# Shaping a nanobody against an Adhaeribacter response regulator

A helical proline, flanked by leucines and acidic side chains, marks the binding site on this target, a response regulator from Adhaeribacter. All structures and binding effects described here are computed rather than measured.

Target sequence: MPMIPQVFIIDDDEMSCYLTRFMLKLQQAASDIVTYFDAEEALKAIETGLEQGNLPNLILLDLNMPHLDGWEFLDALAPLEEKLTNKLKIFILTSSVDPYDEERSRAYSLVSGFLPKPLSAETANLFKQQFGVNNNE

Starting nanobody: EVQLVESGGGLVQPGGSLRLSCAASGYTSSIIYTGWYRQAPGKGREFVAAIYSSGRTYYADSVKGRFTISRDNSKNTVYLQMNSLRAEDTAVYYCAAFAGGRGSGYYWGQGTQVTVSS

This is the structural model for those sequences.
């Protein structure tokens, strides 16, 4: 099965990041997993990646973070939206059970889905099928 | 808590140039990017250009190659150099800053009119 070349996990909770990374590795879903505990650092990485042609294929984004939360991260991407379309996808992966948060997420064109924590094996396998690439070529 | 004041708009002939300025004051250290948006009569507000705190710049496809965004940190001022202006560039141009942390959110200037007409 092909693997996703690069996934960003943006989440300030160390245990949450560990569990998400563990599930991606267990399902052999991703070749490179980069964790950002600070959403501003992830934003800088995306800016740099745009310039260098080196963007993650998939971002797993938590909503509840200090300093720059998940909604503010999405808002900060607004000037980049045209350049990011078709180059990466964002899935919100969060503990939030508020139906308003899921509805709000639909307003962001870069957001492809809204998922509860923890990342399930089924979802990791779906990501692999959807975003994986054949590395023997 | 961030205040933005635009200037530099006016009337110009097709093919002409204008330079817009956006002076920021207040709690400017938290700004993640400053950018320009524009709104033509009867249309929605659209993105034009942005400069991030890193110095990286981004442009809408419709203005790429004609407009240049730049920043003078000593004056807390962002500029939009608009060259090869066309009738479809006619709009009110708004400066916007997006801030993180304390005072997070969007801050907007009052707008400055740019009219491209023969």
């Amino acid at each position: 099965m092909p693997m996703i070349p690069q996934v960003f996990i943006i989440d300030d909770d160390e245990m949450s990041c560990y569990l998400t990374r563990f599930m991606l590795k267990l399902q052999q879903a991703a070749s490179d997993i980069v964790t950002y505990f600070d959403a501003e650092e992830a934003l800088k990485a995306i800016e740099t990646g745009l310039e260098q042609g080196n963007l993650p294929n998939l971002i797993l984004l938590d909503l509840n973070m200090p300093h720059l939360d998940g909604w503010e991260f999405l808002d900060a991407l607004a000037p980049l939206e045209e350049k990011l379309t078709n180059k990466l996808k964002i899935f919100i992966l969060t503990s939030s059970v508020d139906p308003y948060d899921e509805e709000r997420s639909r307003a962001y064109s870069l957001v492809s889905g809204f998922l509860p924590k923890p990342l399930s094996a089924e979802t990791a396998n779906l990501f692999k099928q959807q975003f994986g690439v054949n590395n023997n070529e | 808590e961030v205040q933005l004041v635009e200037s530099g708009g006016g009337l110009v002939q097709p093919g002409g140039s204008l330079r817009l300025s956006c002076a920021a004051s207040g709690y400017t250290s938290s700004i993640i990017y400053t950018g320009w948006y524009r709104q033509a009569p009867g249309k929605g507000r659209e993105f034009v250009a942005a400069i991030y705190s890193s110095g990286r710049t981004y442009y809408a496809d419709s203005v790429k190659g004609r407009f240049t965004i730049s920043r003078d940190n000593s004056k807390n001022t962002v500029y939009l150099q608009m060259n090869s202006l066309r009738a479809e560039d006619t709009a009110v141009y708004y400066c916007a800053a997006f801030a993180g942390g304390r005072g997070s959110g969007y801050y907007w200037g009052q707008g400055t009119q740019v009219t491209v007409s023969s």

Numbering runs sequentially along each chain, not by an antibody scheme. Every replacement is made in the nanobody, on the running best.

1. CDR2 residue Y52 lies against target E47, P79 and L80 and hydrogen-bonds to the A76 backbone. In CDR3, G100 grazes target H67 and L68, and Y106 bonds to the target's D75 backbone. Would Y52->N + G100->H + Y106->K disrupt binding? Yes, predicted binding falls sharply. No reliable bound arrangement emerges. Losing two aromatic rings may matter, but no single replacement can be blamed.

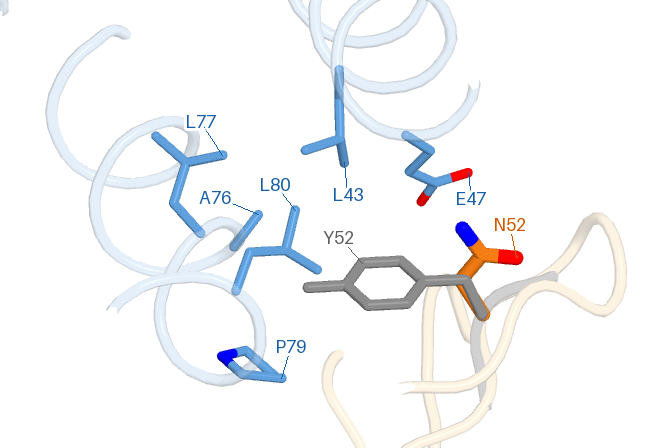
Y52->N overlaid on the earlier pose, with the old side chain gray, the new one orange, and target residues including E47, A76, P79 and L80 blue. Here and below, any dashes link polar atoms that lie close in one sampled model; a bond that most other predictions lack is treated as absent in the text.

2. Y58 in CDR2 hydrogen-bonds to the target's E47 backbone and touches L50, L80 and K83. Does Y58->F improve binding, or is it a liability? It is a serious predicted liability. The nanobody cannot be placed with confidence, suggesting that this interface relies on the hydroxyl's bond.

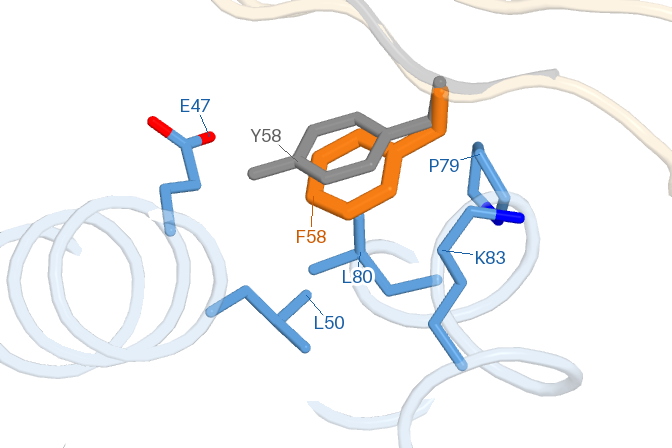
Y58->F overlaid on the earlier pose, near target E47, L50, L80 and K83.

3. Y33 in CDR1 rests on target A76 and P79. Is the Y33->W variant a stronger binder? Yes, it is predicted to be much stronger and becomes the running best. Tryptophan keeps that packing and adds hydrogen bonding to the target backbone at D75 and A76, probably anchoring CDR1. Elsewhere, nanobody Y106 gains a bond to target D75, while I32 leaves target L68, and Y58 and G101 lose their bonds to target E47 and H67, respectively.

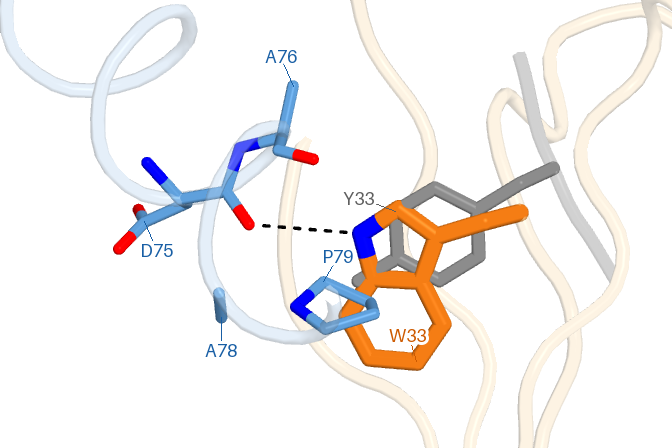
Y33->W beside target D75, A76 and P79.

4. Y52 still bonds to the target's A76 backbone. Is Y52->F deleterious to binding? Yes, the prediction is worse. The ring still meets target E47, P79 and L80, so the missing hydroxyl bond is the likely cost.

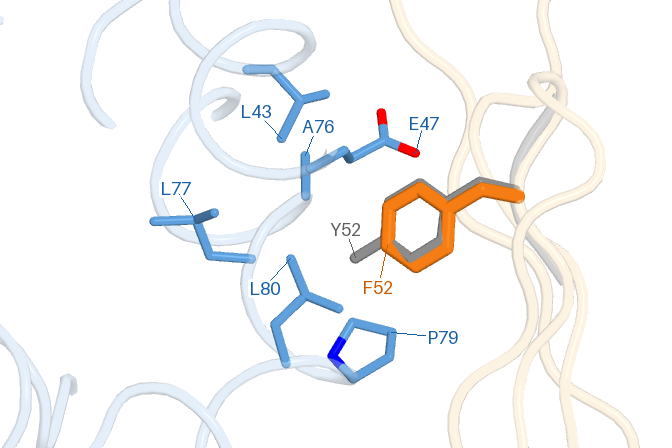
Y52->F among target E47, A76, P79 and L80.

5. With W33 in place, Y58 touches target L50 and L80. Would Y58->F disrupt binding here? No, it enhances predicted binding and is carried forward. F58 contacts target E47, L50 and L80, and nanobody R56 gains packing against target T48 and E51. Unlike in design 2, the hydroxyl has no bond to lose, so a nonpolar ring probably suits the leucines better. One replacement can have opposite effects in different backgrounds.

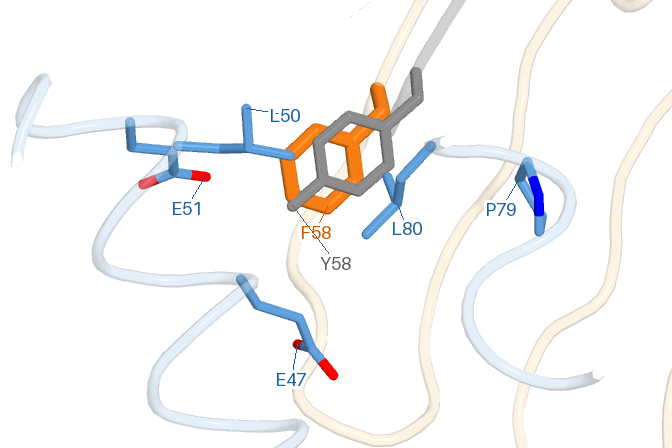
Y58->F near target E47, L50 and L80.

6. R56 in CDR2 touches target E47, hydrogen-bonds to T48 and forms a salt bridge with E51. Does R56->S help binding or hurt it? Neither; it is predicted to be neutral and is not kept. Serine bonds to target E47, which may offset the lost contacts.

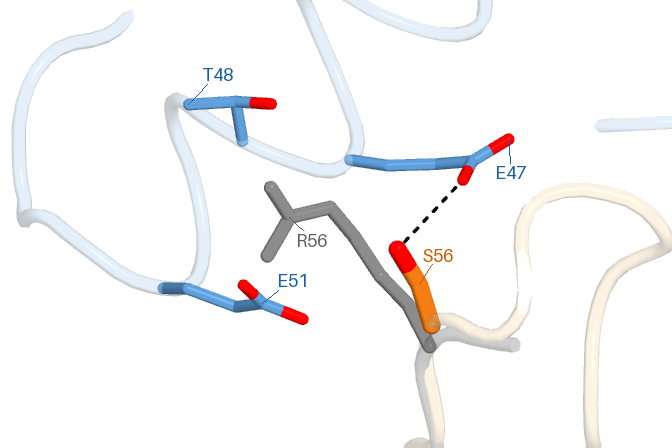
R56->S beside target E47, T48 and E51.

7. W33 covers target A76 and P79 and bonds to the nearby backbone. Is the W33->I variant a stronger binder? No, it is modelled as far weaker. No dependable pose is found. Isoleucine offers neither a broad ring nor a side-chain hydrogen-bond donor, so hydrophobicity alone seems insufficient.

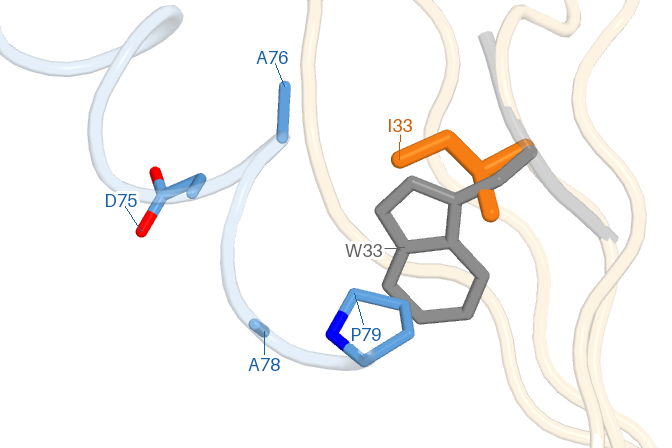
W33->I overlaid on the earlier pose, near target D75, A76 and P79.

8. F58 sits against target E47, L50 and L80. Is F58->L deleterious? Yes, severely so in the prediction. The complex is too uncertain to interpret, but the smaller, branched leucine may not cover the patch as a flat ring does.

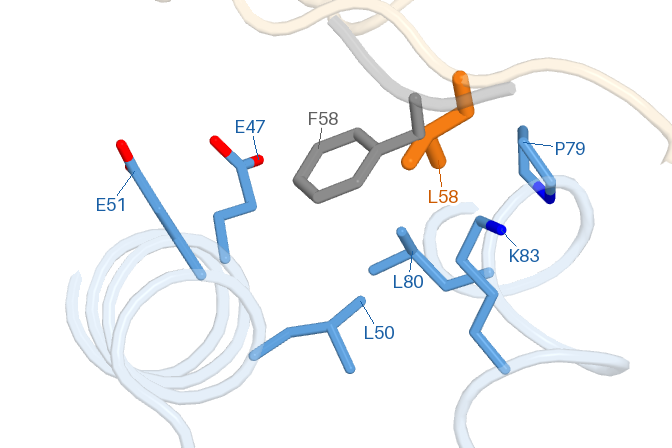
F58->L with target E47, L50 and L80.

9. G101 in CDR3 bonds through its backbone to target E72. Would G101->S disrupt binding? No, predicted binding looks undisturbed, and the running best stands. Serine keeps that bond and adds one to the target's H67 backbone, with no evident benefit.

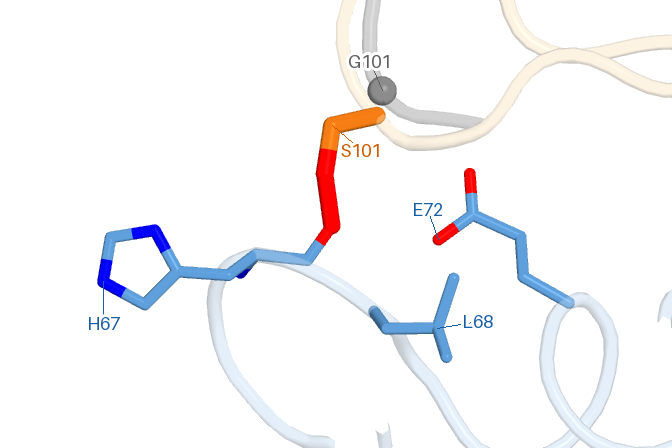
G101->S near target H67, L68 and E72.

10. Y106 lies on target D75 and A78, bonding to both the side chain and backbone of D75. Does Y106->T improve binding, or is it a liability? Neither; computed binding is about the same, and tyrosine stays. Threonine makes no lasting target contact, so the tyrosine's interactions appear dispensable.

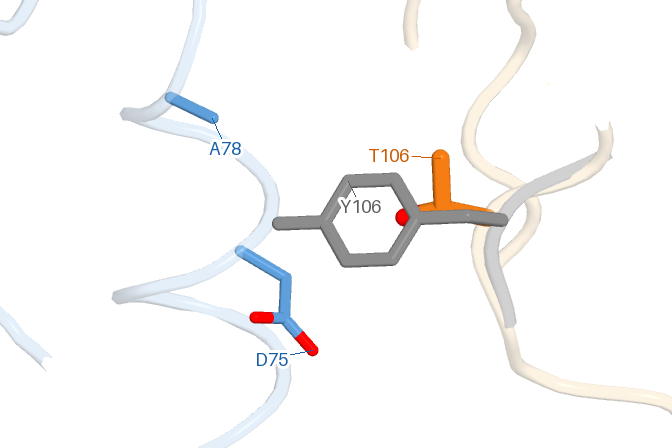
Y106->T beside target D75 and A78.

11. S54 in CDR2 hydrogen-bonds to target E47. Is the S54->D variant a stronger binder? No, it is expected to be weaker. Aspartate trades that bond for a negative charge beside the glutamate, and the two probably repel.

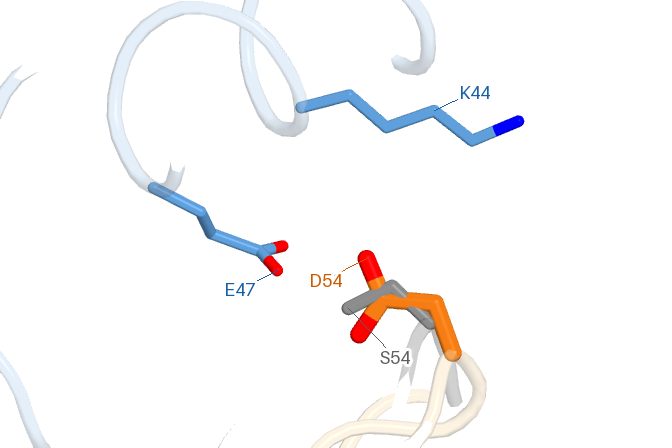
S54->D near target K44 and E47.

12. Y52 bonds to the target's A76 backbone, F58 meets target E47, L50 and L80, and G101 bonds to target E72. Is Y52->F + F58->W + G101->N deleterious? Yes, predicted binding is far worse. F52 and W58 reach target L43 and E51, respectively, but both bonds disappear. Nanobody R56 also loses its packing with target E51, and nanobody D61 nears the like-charged target E82. Y52->F is unfavorable alone in design 4, but the other replacements' shares cannot be separated.

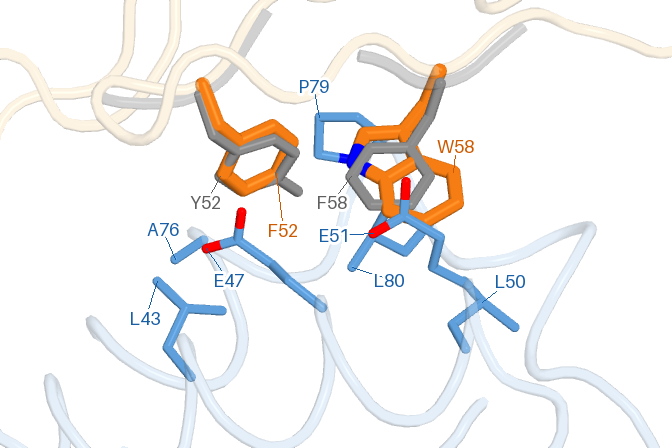
Y52->F + F58->W among target L43, E47, L50, E51, P79 and L80.

13. R56 pairs with target E51, F98 in CDR3 lies across target E72, D75 and A76, and Y106 bonds to target D75. Would R56->S + F98->M + Y106->T disrupt binding? No, it enhances predicted binding, and all three enter the running best. S56 bonds to target E47, T106 has no stable contact, and M98 keeps the phenylalanine's partners. Since the other two replacements are individually neutral, flexible methionine may fit better, but it is not tested alone and the gain could require the combination.

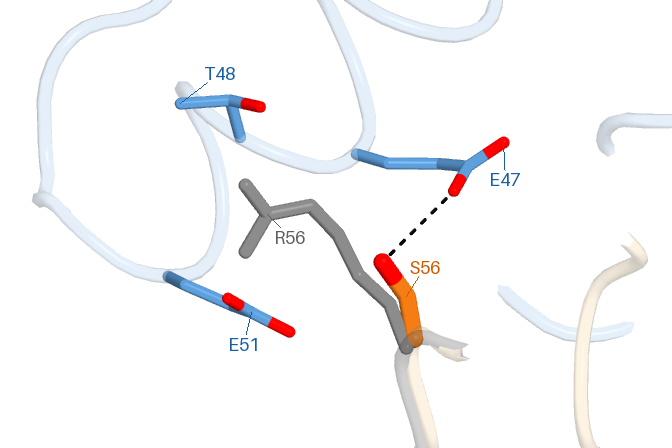
R56->S with target E47, T48 and E51.

14. M98 touches target E72, D75 and A76, G100 brushes target L68 and E72, and G101 bonds to target E72. Does M98->N + G100->W + G101->N improve binding, or is it a liability? It is a large predicted liability. W100 gains packing on target H67 and L68, and nanobody I32 on target A76. However, N98 retains only target D75, and nanobody N101 and S104 no longer bond to target E72. Together the replacements probably loosen CDR3's hold on that helix.

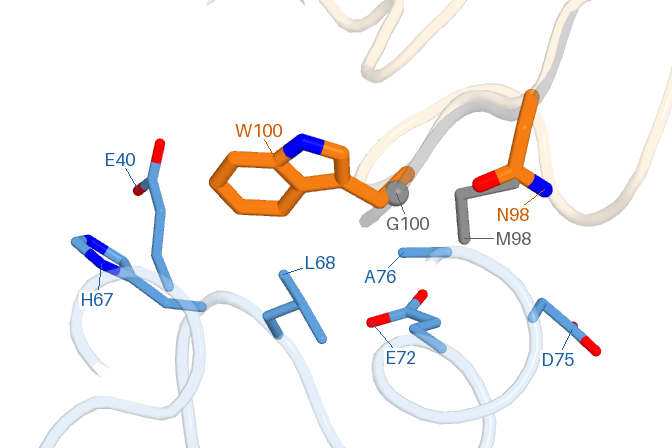
M98->N + G100->W near target H67, L68, E72, D75 and A76.

15. S56 touches and hydrogen-bonds to target E47. Is the S56->D variant a stronger binder? No, it is modelled as weaker. The bond is lost and the carboxylate sits near target E47 and E51. Repulsion would explain why this position accepts arginine or serine more readily.

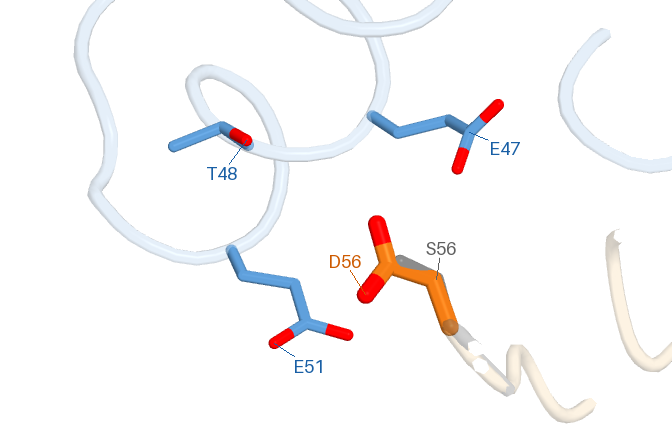
S56->D beside target E47, T48 and E51.

16. S56 bonds to target E47, M98 spans target E72, D75 and A76, and G101 bonds to target E72. Is S56->H + M98->K + G101->T deleterious? Yes, predicted binding declines. H56 keeps the bond to target E47, and nanobody K98 and R102 form salt bridges with target D75 and D69, respectively. Yet K98 loses target A76, and nanobody T101 and S104 lose their bonds to target E72, although nanobody G103 gains one. The new charge pairs apparently fail to repay the rearranged CDR3 contacts, though no single cause is isolated.

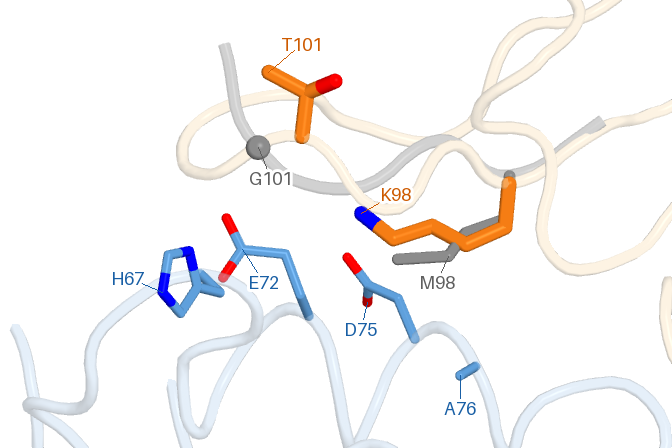
M98->K + G101->T near target H67, E72, D75 and A76.

The overall best is design 13, carrying Y33->W + R56->S + Y58->F + F98->M + Y106->T. Its interface is confidently modelled, and it is predicted to bind far better than the starting nanobody.

Final sequence: EVQLVESGGGLVQPGGSLRLSCAASGYTSSIIWTGWYRQAPGKGREFVAAIYSSGSTFYADSVKGRFTISRDNSKNTVYLQMNSLRAEDTAVYYCAAMAGGRGSGTYWGQGTQVTVSS

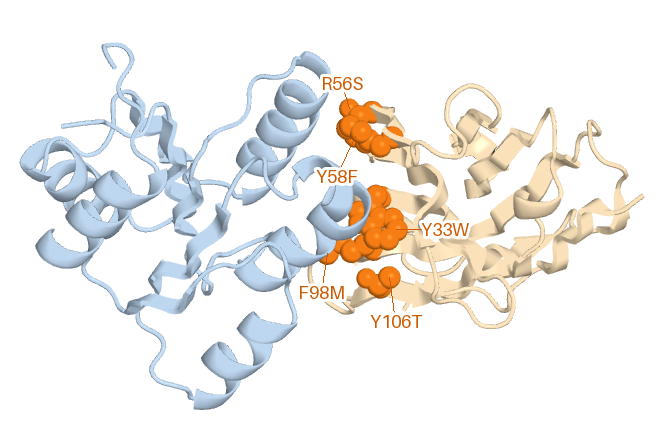
The final complex, with the target pale blue, the nanobody pale orange and side chains that differ from the start as orange spheres.

The predictions favor an aromatic core around target P79 and its neighboring leucines. In the nanobody, that means tryptophan at 33 and tyrosine at 52, both bonding to the target backbone, plus phenylalanine at 58 once W33 is present. Framework F47 adds packing on the proline. In CDR3, they favor a hydrophobic side chain at 98, with G101 and S104 bonding to target E72. Serine is tolerated at 101, and 106 can do without its ring. Facing target E47 and E51, serine suits position 54, and serine or arginine suits 56. The predictions argue against aspartate at either position, aliphatic substitutes for the rings at 33 and 58, and combinations that pull nanobody residues 101 and 104 off target E72.